# Shaping a nanobody against a Thioglobus methyltransferase

A tyrosine sits on one of this target's helices, with a lysine and a glutamate a turn away on either side, offering a binder an aromatic ring between opposite charges. The target is a class I SAM-dependent methyltransferase from Candidatus Thioglobus sp., and the binder is a 120-residue nanobody. All structures and outcomes here are computed predictions of the interface, not measurements.

Target sequence: MSHDQIIKRHQHAFKQFGHHPNALLWSGVKIQYLRFEQLAKIGILSDDSLLDVGCGFADLYFYLKQQGVQTDYQGIDIVKEFITKASSLYPTAKLSTDDIFSLNLRDNSTDYVMLSGALNYVFDDAKINAKQTIERMFATCRKGVAFNLLDDSDHWSNSREDLQTYNKVEVESWVSSLTSNYQLIDNYLDNDFTLLAWKE

Starting nanobody: EVQLVESGGGLVQPGGSLRLSCTTSTSNFNFVEIGWYRQAPGKQRELVASIILLDETYYADSMKGRFTISRDNARNTVFLEMNNLTTEDTAVYYCNAFKIGPGLKTLDYWGQGTQVTVSS

Modelled complex:
């Protein structure tokens, strides 16, 4: 699948994610913020540096500011239209059209690295790319990483041809190979789980 | 604590119109999202329409073109204009809002609901 096909499916999956049958009490925005709540449990504080991988409209930046958590924020996304919109919304935020592999950050250069929603679309080798992305996020962080993924145990999400789902045990094994200090959270939505991983 | 109070429900004939109102108790209108859900008898509650903080609007596909959501920030009120109503629109309509509270937790508020009945 080409880069352009990934971008188109990313936009489509983001919109359709909020229409899950068991989330009828939940808007897409409410679901998104519930995911951010899980990421925040990593312990990020004001003045921590944050790399937001697949930042979309930089909603995570806004979420943290709502409670006075003023991070040294950097957001990246491969979809130019998202970065253009986010820059309009947040003129002072550091935002760029990029992916984590081409972004030239040194290891241990950012306190926390986070990802929400950016790995949930289907393309060739999507799971290999997800593993490599998580590994690169962990290498980049000084303190920890946090990310959410769609759960493949959820029938509705797993039956969708346009959504990439993940096995919790498999993803946990990727994280456990990087650090022994991690936590899996899966009690906030029927179709989503979060990994928090701290660097020792 | 935030309270949401709905009004404007009632009985209307098919093809008719109603305007629902949701008034918030807070003078600080800082919700991330505020809008309307409905629950028909024997059905799950579903999102109808909402306004996101930056004045972006969302409509469920089945409501597009018939329903319009708007707000009056000075009066802390959100409206749902419902046109061309059918019996399938019969439900309790609930105002819902959320914001981010202390500890970065999502705080979710619901009104008590207002009945809309579409019947000839």

Numbering runs sequentially along each chain rather than following an antibody scheme. The tyrosine is target Y33, flanked by K30 and E37. The nanobody's CDR3 covers these residues and reaches a second helical stretch around target Y63 and Q67, while its framework meets target L24, L25 and S27. Every mutation is in the binder and is made on the running best, initially the starting design.

1. F98L changes a CDR3 phenylalanine that rests against target V29, K30 and Y33. The predicted outcome for engagement of the target is a loss. The variant has no reliable pose to inspect, but leucine is smaller and lacks a flat ring, so it probably covers this patch less well.

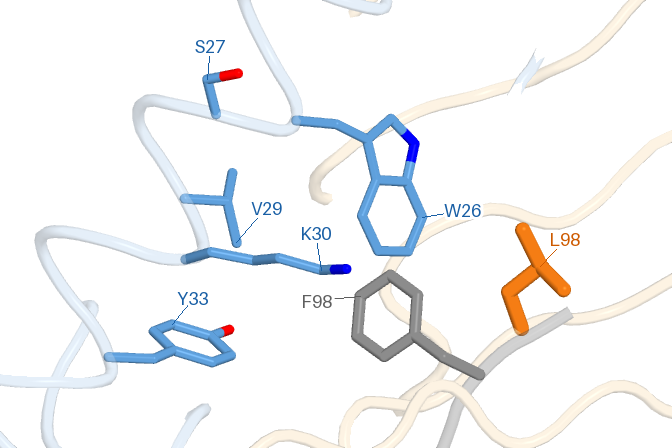
F98L beside target V29, K30 and Y33, with the old side chain in gray, the new one in orange and target residues in blue. The close-ups each come from a single predicted structure, whose polar contacts are dashed; only those that persist from model to model count as bonds in the text.

2. T106R replaces a CDR3 threonine that hydrogen-bonds to target E37 through both side chain and backbone. Next to the running best, this variant is predicted to bind far worse. Its placement on the target is uncertain. Arginine might pair with E37, but it is long, and target K30 is nearby, so crowding or repulsion may outweigh that attraction.

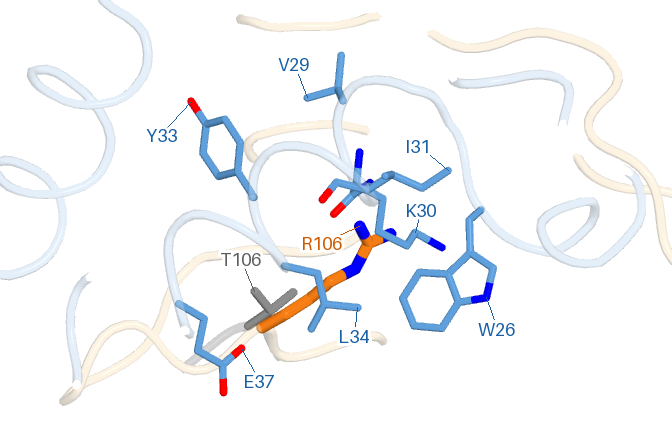
T106R overlaid on the earlier pose, near target K30, Y33, L34 and E37.

3. G101H adds a side chain to a CDR3 glycine whose backbone hydrogen-bonds to target Q67. With it, the modelled binder appears to hold the target much less tightly, and no clear binding arrangement emerges. Glycine allows backbone angles that other residues resist, and the turn before binder P102 may need them.

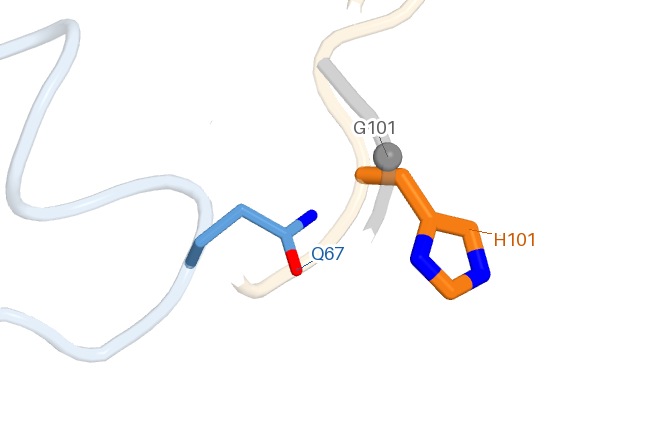
G101H overlaid on the earlier pose, beside target Q67.

4. The binder is altered by N30E in CDR1, L54G in CDR2 and N96S in CDR3. N30 only grazes target Q66, N96 grazes target K30, and L54 has no lasting contact. The predicted grip loosens greatly, and the complex cannot be modelled with confidence. Such faint contacts do not explain the loss, and no single mutation can be blamed.

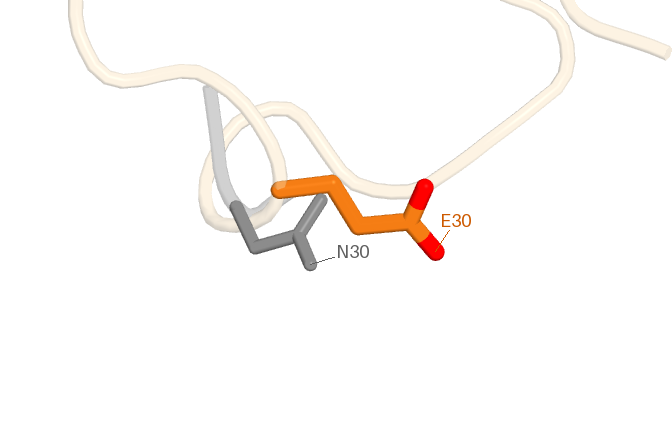
N30E overlaid on the earlier pose, with no target residue close enough to draw.

5. F98Y adds a hydroxyl to the ring lying on target V29, K30 and Y33, while G101D replaces the glycine bonded to target Q67. The computed outcome is a large loss, with no dependable pose. Aspartate could strain the turn as histidine may have, so this pair cannot tell us whether tyrosine alone is tolerated at 98.

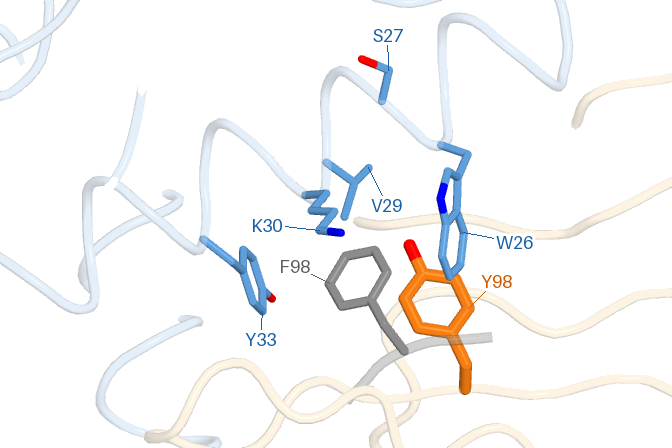
F98Y among target W26, S27, V29, K30 and Y33.

6. G101K puts a flexible, positive side chain at that same glycine next to target Q67. Compared with the running best, the variant is expected to bind far worse, and its position is again unresolved. Histidine and lysine both fare badly on their own, which suggests that the trouble is having a side chain here at all.

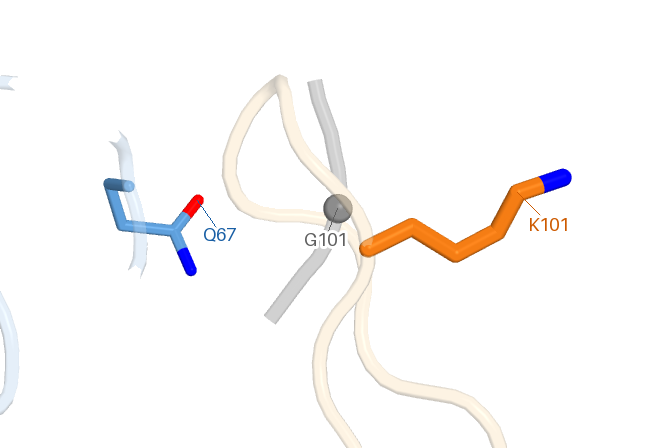
G101K next to target Q67.

7. L53F enlarges a CDR2 leucine that touches target F62, and T106L replaces the threonine bonded to target E37. With both, the binder appears to bind much more tightly in the prediction, and this becomes the running best. F53 lies against target H19, V29 and D59. L106 keeps the backbone bond to E37 and adds packing on target Y33 and L34, although binder Y37 loses its bond to the target L25 backbone. Covering more nonpolar surface plausibly repays the lost hydrogen bonds, but the credit cannot be divided between the mutations.

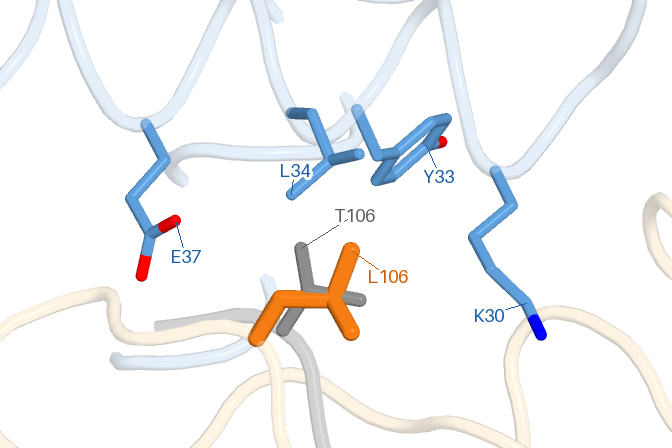
T106L with target K30, Y33, L34 and E37.

8. The binder is altered by Y58E, at a CDR2 tyrosine that leans on target H20. Its predicted grip is much weakened. E58 only brushes target G28, and a new hydrogen bond from binder R45 to the target L25 backbone does not compensate. In this setting, the glutamate seems to give up the ring's packing without finding a good partner.

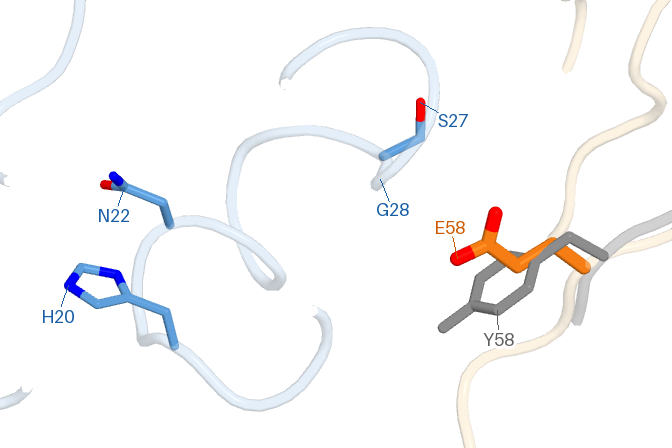
Y58E near target H20, N22, S27 and G28.

9. G101I and P102E change neighboring CDR3 residues, each in only light contact with target Q67 in the running best. The modelled result for engagement is a heavy loss, with no trustworthy pose. Swapping a glycine and a proline together probably reshapes the turn, consistent with the other substitutions at 101.

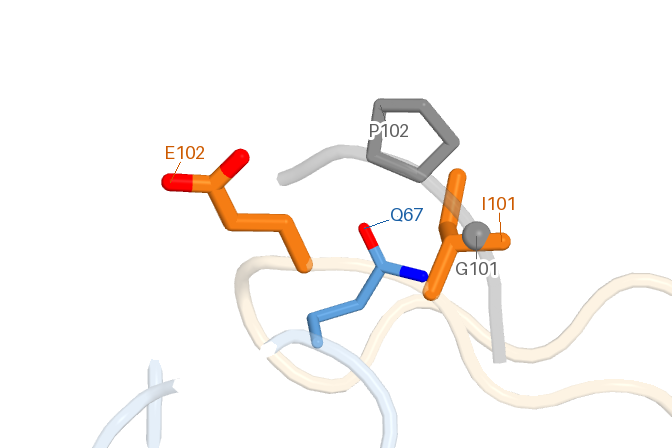
G101I and P102E overlaid on the earlier pose, beside target Q67.

10. E56D shortens a CDR2 residue that touches and hydrogen-bonds to target H19, and N96Q lengthens one bonded to target K30. L106R replaces the leucine on target Y33 and L34, whose backbone bonds to E37. Against the running best, predicted binding is far worse, and the binder finds no convincing placement. Arginine at 106 is a suspect, given variant 2, though the altered reach of the other side chains may contribute.

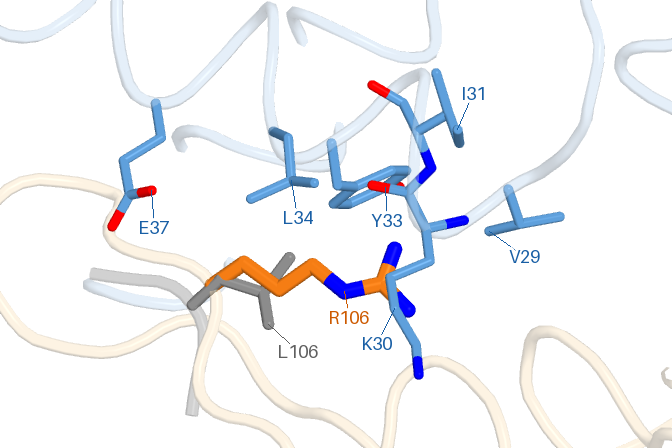
L106R overlaid on the earlier pose, near target K30, Y33, L34 and E37.

11. F53Y modifies the ring on target H19, V29 and D59, and G101D replaces the glycine grazing target Q67. I100L reshapes a CDR3 residue that sits on target Y33, Y63 and Q66 and bonds through its backbone to Q67. The modelled binder appears to bind much less tightly. Y53 hydrogen-bonds to target D59 and rests on Y33 and F62, but L100 lacks the backbone bond to Q67. Binder L104 also loses its packing on target A40 and L64 and its backbone bond to Y63. The CDR3 tip seems to be displaced, perhaps by the changes at 100 and 101.

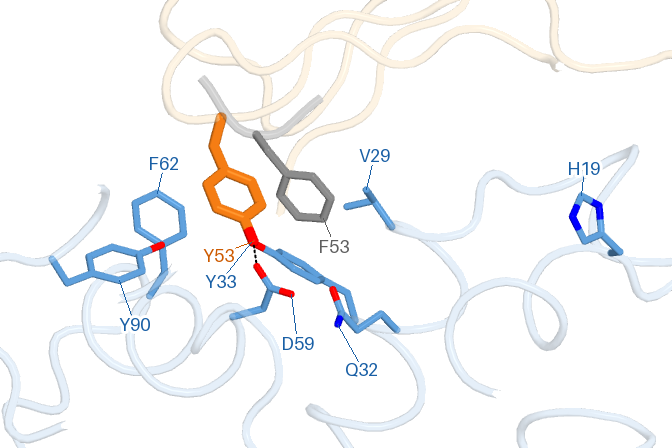
F53Y among target H19, V29, Y33, D59 and F62.

12. The binder is altered by L54N, at a CDR2 position without a stable target contact. Its computed grip tightens, and the variant is carried forward. N54 just reaches target L89, and binder Y37 now packs against target W26. A polar residue may suit this peripheral position better, though the contacts offer only a partial explanation.

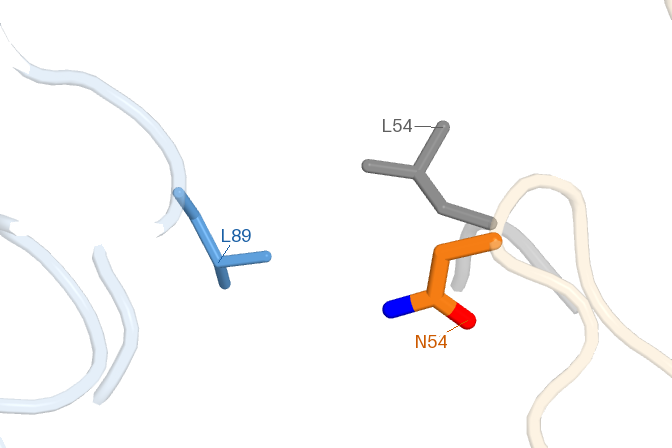
L54N near target L89, with the old binder overlaid on the new pose.

13. I100V trims a carbon from the isoleucine that meets target Y33, Y63 and Q66 and bonds to Q67. The predicted outcome is essentially no change, so the running best keeps isoleucine. Valine preserves all those contacts, although binder E33 no longer touches target V29. Both residues branch next to the backbone, and that shape may matter more than the extra carbon.

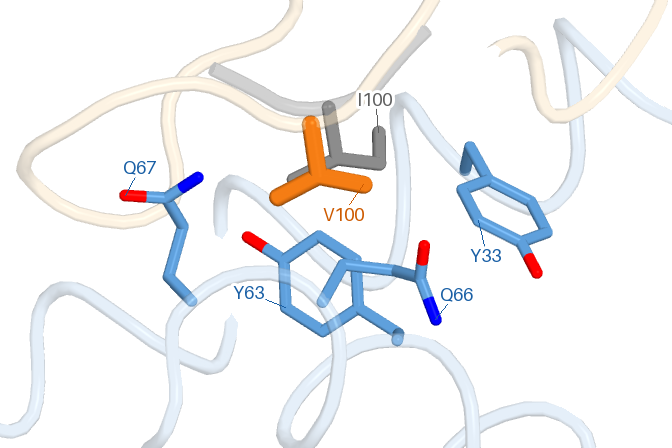
I100V with target Y33, Y63, Q66 and Q67.

14. E56K reverses the charge of a residue that now forms a salt bridge with target K85, and K105T changes a CDR3 lysine that skims target E37. Beside the running best, this variant is predicted to bind far worse. Neither new residue keeps a steady contact, and the pose shifts, taking binder E33 and I52 off target V29 and binder Y37 off target W26. Turning a salt bridge into repulsion is a likely cause, but K105T may share the blame.

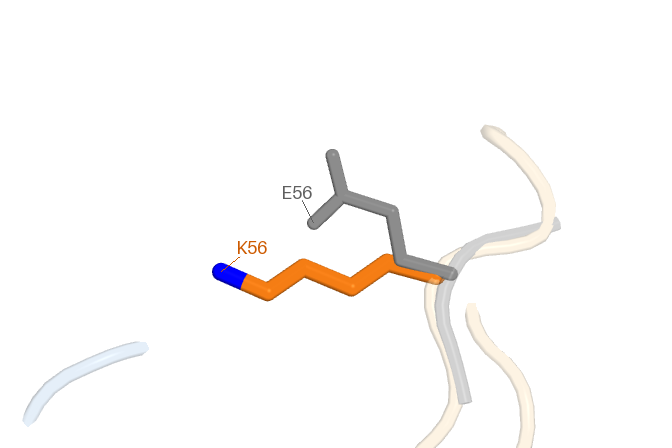
E56K with the old binder overlaid on the new pose and no target residue close enough to draw.

15. F53N replaces the ring, which now rests on target F62, and I100V shortens the residue on target Y33, Y63 and Q66. L106P changes the leucine on target Y33 and L34. With these, the binder appears to bind less tightly in the model. N53 still touches F62 and V100 keeps its contacts, but P106 loses L34 and the backbone bond to E37, as proline has no amide hydrogen to donate. Binder Y37 trades target W26 for a bond to K30, while binder I52 leaves target V29 and binder E56 loses its salt bridge. Since I100V alone is neutral, the other mutations are the likelier causes.

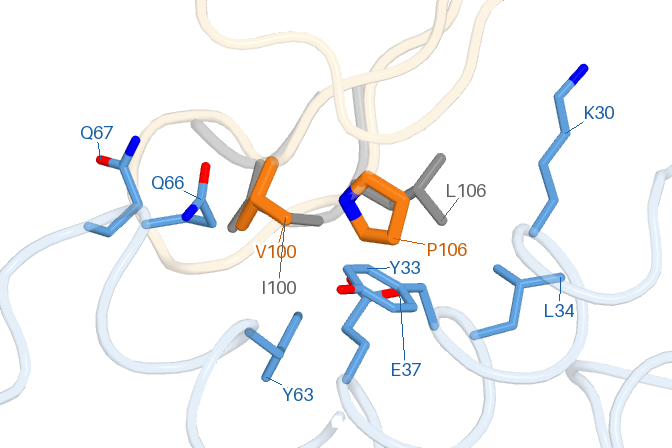
I100V and L106P with target Y33, L34, E37, Y63, Q66 and Q67.

16. The binder is altered by F29L, at a CDR1 position with no regular target contact; Y58E, whose tyrosine now touches target Q11; and I100V, at the site on target Y33, Y63 and Q66. The predicted grip tightens, and all three are kept. L29 stays off the target and V100 retains its contacts, while E58 packs on target S27 and hydrogen-bonds to the G28 backbone. Binder Q44 gains contact with target L25, although binder E33, Y37 and N96 lose their contacts with target V29, W26 and K30, respectively. Y58E alone was costly in variant 8, so its effect may depend on the accompanying mutations or on N54.

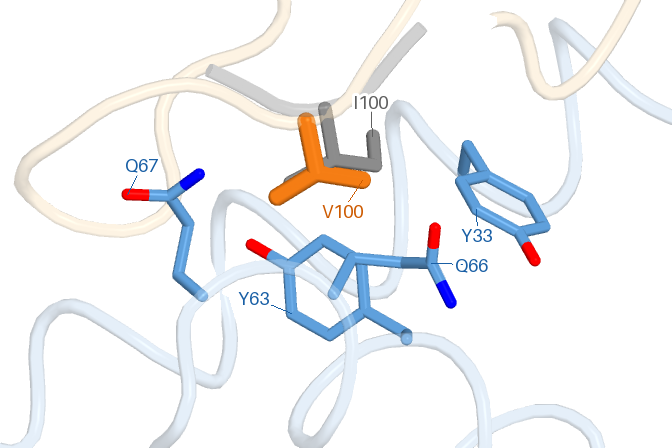
I100V beside target Y33, Y63, Q66 and Q67.

Variant 16 is the best design overall. It carries F29L, L53F, L54N, Y58E, I100V and T106L, has a confidently modelled interface, and is predicted to bind far better than the starting nanobody.

Final sequence: EVQLVESGGGLVQPGGSLRLSCTTSTSNLNFVEIGWYRQAPGKQRELVASIIFNDETEYADSMKGRFTISRDNARNTVFLEMNNLTTEDTAVYYCNAFKVGPGLKLLDYWGQGTQVTVSS

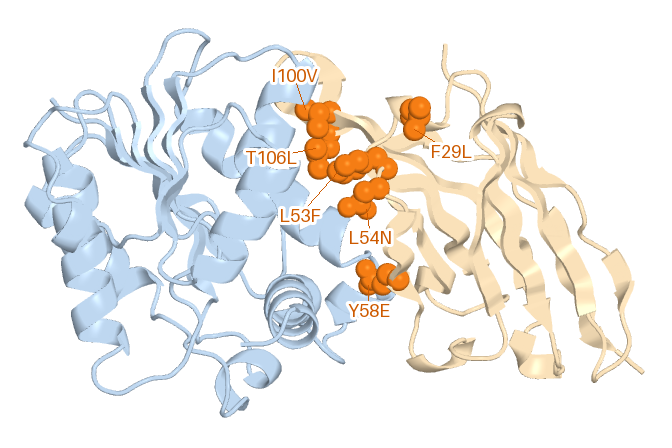
The whole final complex, with the target in pale blue, the binder in pale orange and side chains that differ from the start as orange spheres.

The predictions favor a binder that surrounds target Y33 with nonpolar side chains: V32, phenylalanine at 98, isoleucine or valine at 100, and leucine at 106. Binder L104 extends that surface onto target A40, Y63, L64 and V69. Backbone hydrogen bonds from binder 100, 104 and 106 to target Q67, Y63 and E37 secure the loop, and binder D108 pairs with target K30.

Outside CDR3, the favored design puts I52 on target V29 and F53 on target F62, with asparagine at the peripheral position 54. Binder E33 bonds to target S27, and the backbone of binder L47 bonds to that of target L24. Glutamate at 58 is favored only in a setting where it bonds to the target G28 backbone.

The predictions argue against replacing binder G101, shrinking F98 to leucine or putting arginine at 106. On weaker evidence from combined mutations, they also disfavor proline at 106 and lysine at 56.